# Fitting a nanobody to the loops of CPXM1

This site on human probable carboxypeptidase X1 (CPXM1) is built from loops that mix aromatic rings with acidic and basic side chains. A binder must cover the greasy surfaces while finding partners for the polar groups it takes out of water. All structures and outcomes here are computed rather than measured, with each edit judged from a predicted interface.

Target sequence: TGCPPLGLESLRVSDSRLEASSSQSFGLGPHRGRLNIQSGLEDGDLYDGAWCAEEQDADPWFQVDAGHPTRFSGVITQGRNSVWRYDWVTSYKVQFSNDSRTWWGSRNHSSGMDAVFPANSDPETPVLNLLPEPQVARFIRLLPQTWLQGGAPCLRAEILAC

Starting nanobody: EVQLLESGGGEVQPGGSLRLSCAASGFTFSNYAISWYRQAPGKQREWVSTIYTGGKTNYAESVKGRFTISRDNAKNTLYLQMSSLRAEDTAVYYCARHDYTSGWSKYDYWGQGTLVTVKP

In silico complex, binder last:
């Protein structure tokens, strides 16, 4: 049996547990980085369809605080599907921490290097990546490595945890 | 480099029609909402119409029923079909790409504009 969702989509993980390196605007903040969240349709609402880092952010990351030691096993990502603009991350790395200060990466055991996960190629289709080895930690970060050329690092996510 | 180049402007009699084009380059055209704006002499630039990423359209009340926005993503081109033109439609028309989320237009890429003159 697979590990269940941590609760980004369901709102079990509250907005206060989501953080990011930067955001283009409040309407593209980490609280919008939840799997299947949808953009608002009206000019002037503050509800876009993903988290997006600032375009000049050299080290973008999206962070989830599980609140306690948690066995992370996988990540599901989507792009930004918005009436205003489509964007998506095409690859990312994953890091873990117990204190949000010291981080270690998910590793590709065959190469000994940090694992790089293939992500999205369109605004909506979810992509699942199982971690090569589940990790016990309190915090998990997704670190976009590449994204749509000429675009910005934007994603929605769910975390699988047991 | 993002570029937007308007064309198709000219002089027309009241009740006439024109079709404006905006050729886009330097970005993935289909991934963005694109708008038309216009600026009459001595007035502020005003929004005319937007076509969104999914193809939905919206129009200013003053042009509804007379103007039609469309896009050809294969040709990276935005269009504005104008009909039943009136003297108050005389303006320089600009296409613009919005790089910002809903509710906030921090910056846009603009073309140089194309002049439409509807003779009195």

Numbering is sequential along each chain, not an antibody scheme. Initially, binder N31 and A33 in CDR1 and T53 in CDR2 make backbone hydrogen bonds to target Y86, W84 and V83, respectively.

## CDR3 and CDR2 around the target's W84 loop

The first mutant, D99W, replaces a CDR3 aspartate that grazes target R85. It ranks worse than the start. The tryptophan also only grazes R85, although binder Y100 and G103 gain contacts elsewhere. Losing a negative charge near the arginine may be the cost.

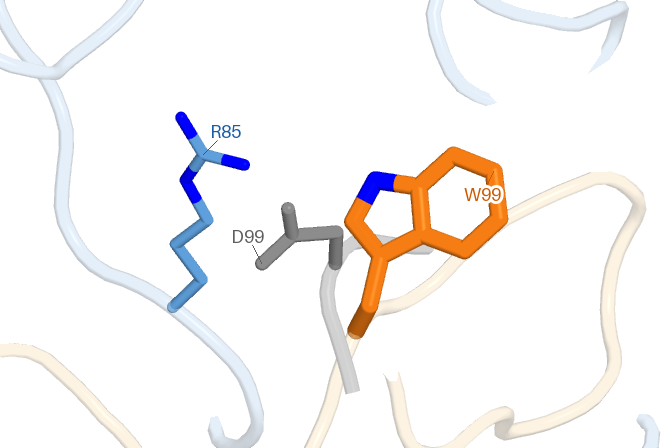
D99W near target R85, with the old side chain gray, the new one orange and target residues blue. In every panel, a dashed line is a polar contact in that particular model; the text follows the consensus of the predictions, so the two can differ.

N58K+Y107F changes a CDR2 and a CDR3 residue, neither in regular contact with the target. The pair is computed to be unfavorable. Binder K58 brushes target L41, F107 finds no partner, and the nanobody shifts. Despite some new contacts, binder N31 and T53 lose part of their hold on target Y86, S82 and V83, which may explain the decline.

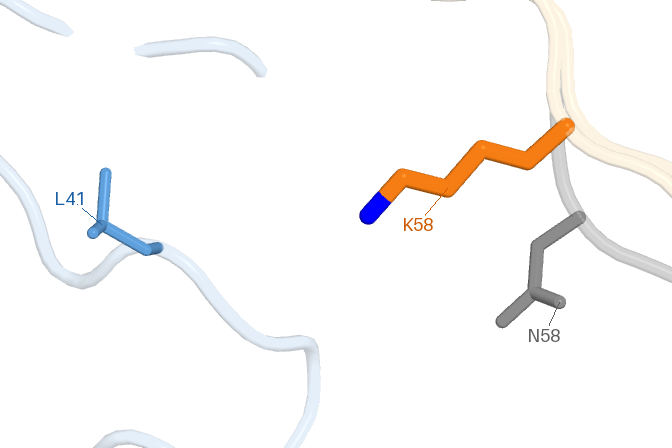
N58K beside target L41.

T101P+W104K+K106L alters CDR3, where T101 lightly touches target S25 and L28, W104 skims target D43, and K106 has no lasting contact. The ranking is essentially unchanged. In a shifted pose, the proline rests against target W84, but binder T53 loses contacts with target S82 and V83, perhaps cancelling any gain.

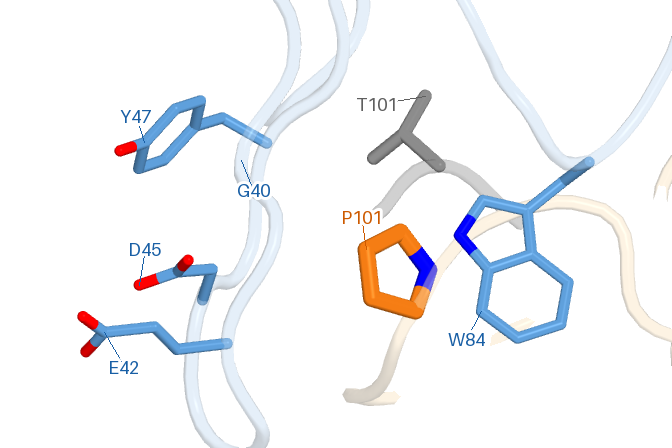
T101P, with the old binder laid onto the new pose, near target D45, Y47 and W84.

T101P+K106A replaces the same lightly engaged threonine and free lysine. This mutant also ranks level with the start. Here the proline merely brushes target D45 and Y47. The pose moves, bringing binder D99 against target R85 while T53 loses the same contacts, apparently another even trade.

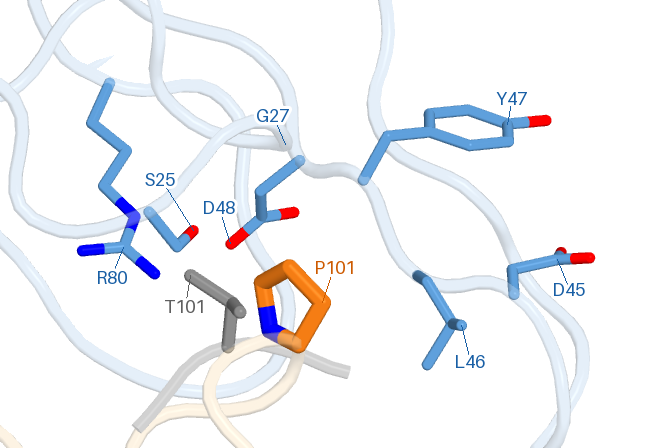
T101P among target residues including S25, D45 and Y47.

## CDR2 and CDR1 at target D43 and Y86

T50R+W104K replaces a CDR2 threonine with no steady partner and the tryptophan skimming target D43. The result is neutral, so the start remains the best design so far. Binder R50 forms a salt bridge with D43 and lies against target W84, while K104 makes no lasting contact. The contacts do not explain why the added bridge brings no gain.

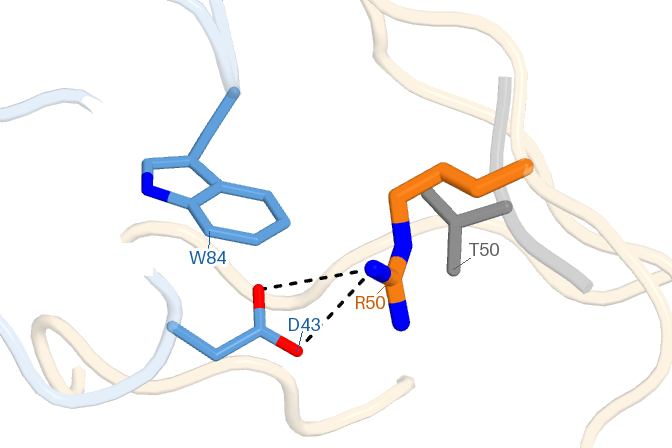
T50R with target D43 and W84.

N31H+T50R pairs that threonine edit with one in CDR1, where N31 lies against target Y86 and bonds to its backbone. It ranks slightly better, and both edits are carried forward. Binder H31 keeps those contacts and also reaches target W88 and L148. Binder R50 again bridges to target D43, which gains a hydrogen bond from binder Y52. The histidine ring plausibly covers the hydrophobic patch better than an amide, though N31H is never tested alone.

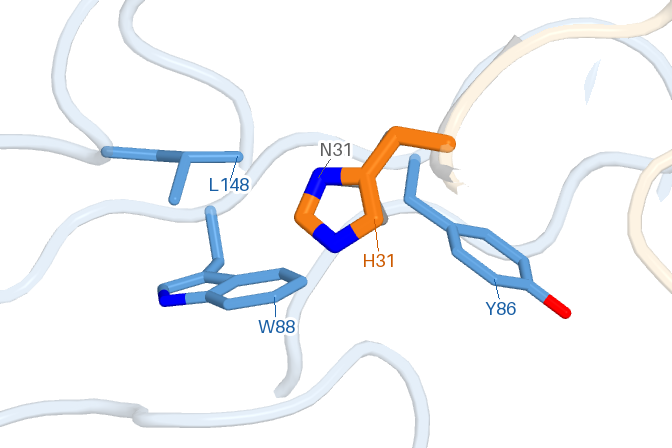
N31H with target Y86, W88 and L148.

## CDR3 and the target's acidic loop

In T101P+S102R+K106A, the outgoing threonine grazes target Q24, S25 and L28, the serine grazes S25, and the lysine is unengaged. The combination is computed to be favorable and becomes the best design so far. Binder P101 sits against target W84, R102 just reaches target L46, and A106 stays free. Proline may stiffen CDR3, and arginine may suit the target's acidic D43–D48 stretch. T101P+K106A is neutral on the starting design, but the changed background prevents crediting S102R alone.

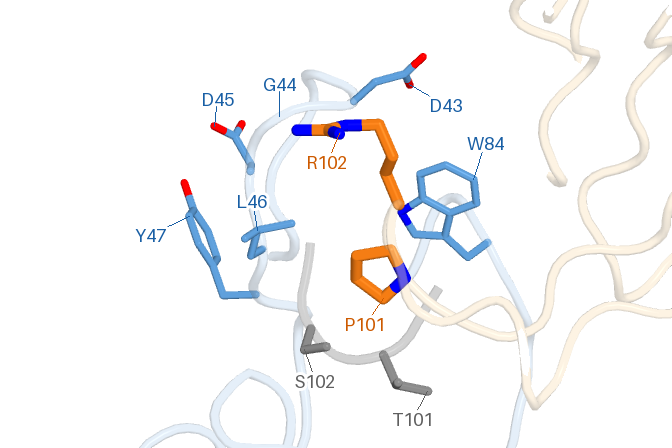
T101P+S102R, with the old binder laid onto the new pose, beside target D43 through Y47 and W84.

K56R+N58K+W104Y+Y109I changes two CDR2 residues that brush target L41 and D43, respectively, and two CDR3 residues currently without partners. The ranking hardly moves, and the edits are dropped. Binder R56 bonds to the backbone of L41, K58 forms a salt bridge with D43, and Y104 covers target D43, G44 and W84. Loss of a salt bridge between binder D99 and target R85 may offset these additions.

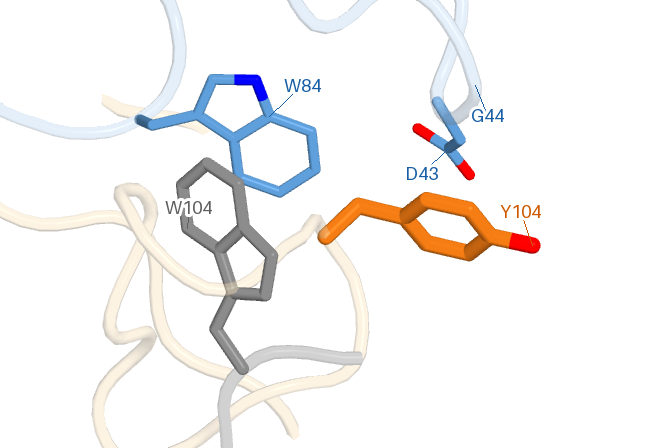
W104Y, with the old binder laid onto the new pose, near target D43, G44 and W84.

Y100W+W104Y+Y109I replaces the CDR3 tyrosine resting on target L28, along with the same two unengaged aromatics. No clear change is computed. Binder W100 spreads across target D45 through D48 and W84, while Y104 and I109 make no steady contact. Broader coverage evidently does not guarantee a better ranking.

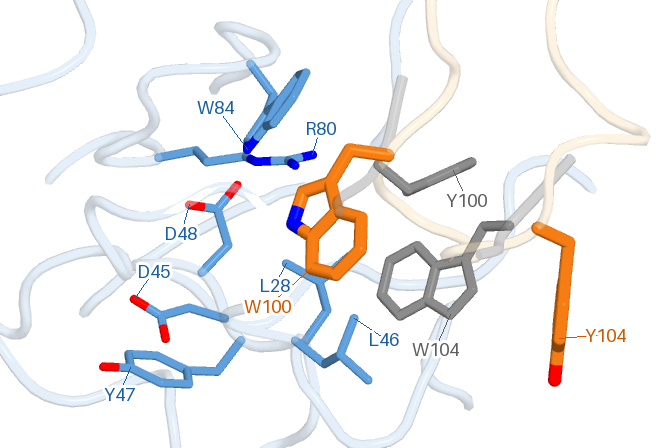
Y100W+W104Y with target residues including L28, Y47, D48 and W84.

Y109I alone removes a tyrosine with no regular target contact. It ranks about the same as the best design so far. Isoleucine is equally unengaged, suggesting a tolerant position, although some contacts rearrange elsewhere.

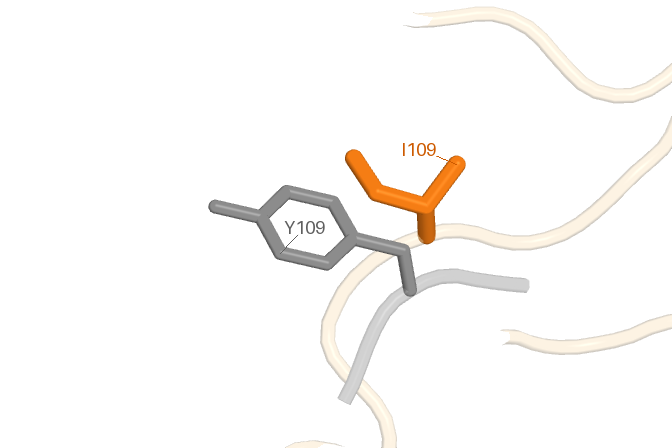
Y109I, with no target residue close enough to draw.

W104Y+S105D+A106Y alters three consecutive CDR3 residues, all lacking stable target contacts. The effect is again neutral. None of the replacements engages the target either, which probably explains the indifference.

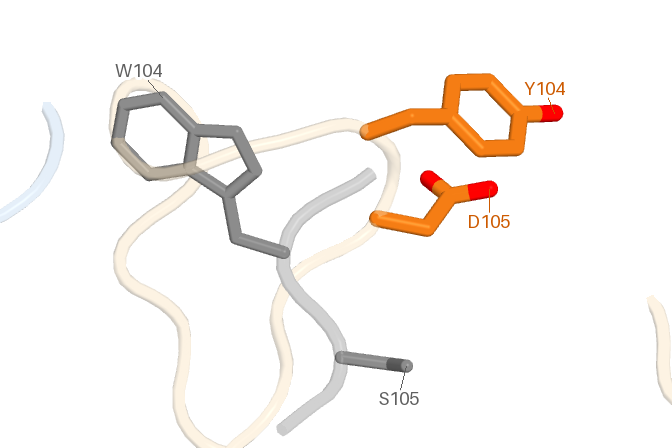
W104Y+S105D, with the old binder laid onto the new pose and no target residue close enough to draw.

Y100W+W104Y+S105D+Y107F replaces the tyrosine on target L28 and three CDR3 residues without partners. This mutant ranks better, and all four edits are kept. Binder W100 retains L28 and adds target L46, Y47, D48 and W84, while Y104 meets target D43, G44 and W84. Binder P101 gains target Q24 and S25, though D99 loses its salt bridge.

Binder D105 and F107 stay off the target but may shape the loop so that both rings engage. Each of these edits also appears in a neutral or worse mutant, so the credit goes to the combination.

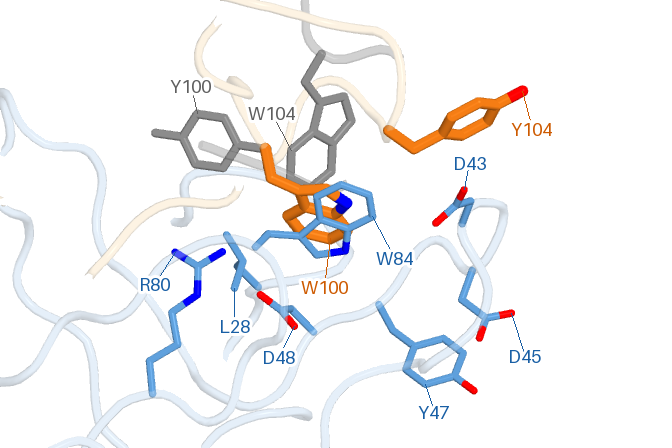
Y100W+W104Y with target residues including L28, D43, Y47, D48 and W84.

## Side chains against target R85 and W84

Y32E+H98M changes the CDR1 tyrosine lying against target R85 and the CDR3 histidine against target W84. It is computed to be unfavorable and is discarded. Both replacements preserve that packing, and E32 adds a salt bridge to R85. However, binder W100 loses target L28, L46 and Y47. Binder D99 pairs with target R80 but nears target D48, and binder R97 approaches target R85. Lost packing and like-charge repulsion probably outweigh the new bridges.

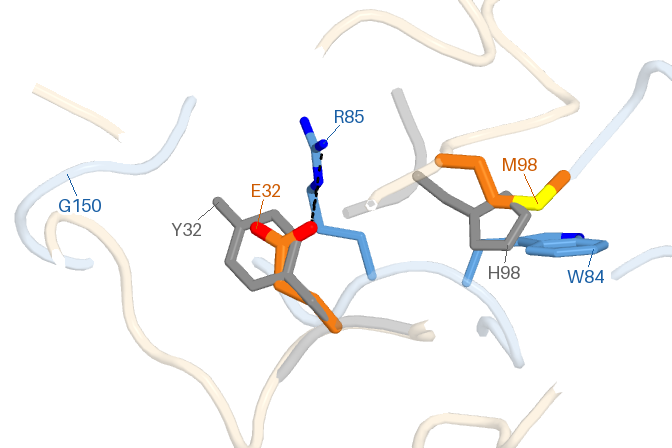
Y32E+H98M with target W84, R85 and G150.

Y104A removes the CDR3 ring covering target D43, G44 and W84. The ranking holds steady, and the tyrosine stays. Alanine still contacts D43 and W84, suggesting that the ring itself contributes little here.

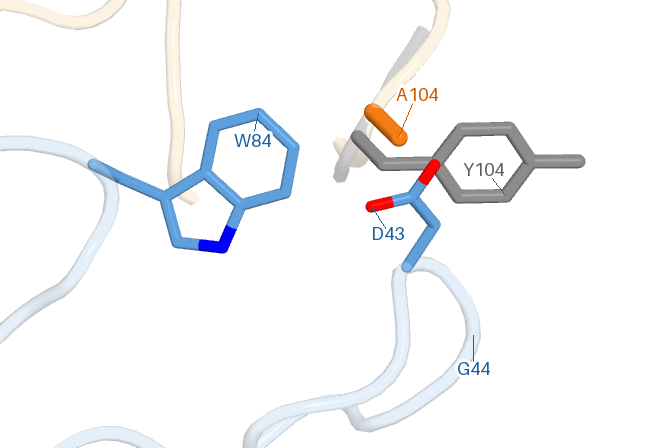
Y104A with target D43, G44 and W84.

## The whole interface

The best design overall carries N31H+T50R+Y100W+T101P+S102R+W104Y+S105D+K106A+Y107F. It ranks far better than the start, and its interface is predicted with moderate confidence.

Final nanobody: EVQLLESGGGEVQPGGSLRLSCAASGFTFSHYAISWYRQAPGKQREWVSRIYTGGKTNYAESVKGRFTISRDNAKNTLYLQMSSLRAEDTAVYYCARHDWPRGYDAFDYWGQGTLVTVKP

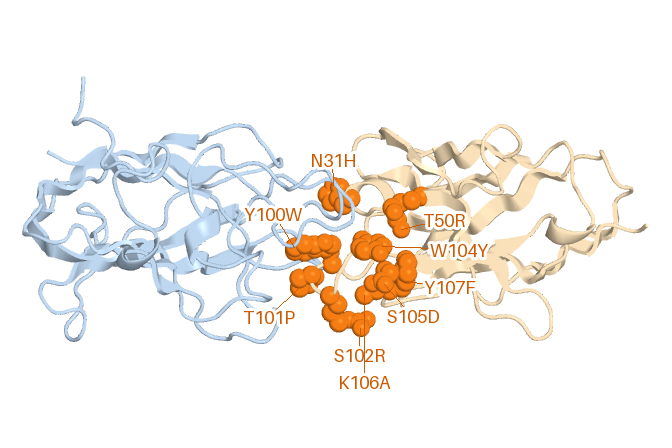
The final complex, with the target pale blue, the binder pale orange and side chains that differ from the start as orange spheres.

The predictions favor a binder that holds the target's S82–Y86 backbone through positions 31, 33 and 53 and surrounds target W84 with all three CDRs. They favor histidine at binder position 31 against target W88 and L148, with R50 and Y52 partnering target D43. In CDR3, the preferred combination places a large aromatic at 100 and proline at 101, with arginine at 102 near the acidic loop. Support for these edits comes from groups rather than single changes. Position 104 accepts tyrosine or alanine, and 109 accepts tyrosine or isoleucine.

The predictions disfavor tryptophan at binder position 99 and the joint replacement of Y32 and H98 by glutamate and methionine. They also suggest avoiding edits that loosen binder T53, displace W100 or bring like charges together, even when new contacts appear elsewhere.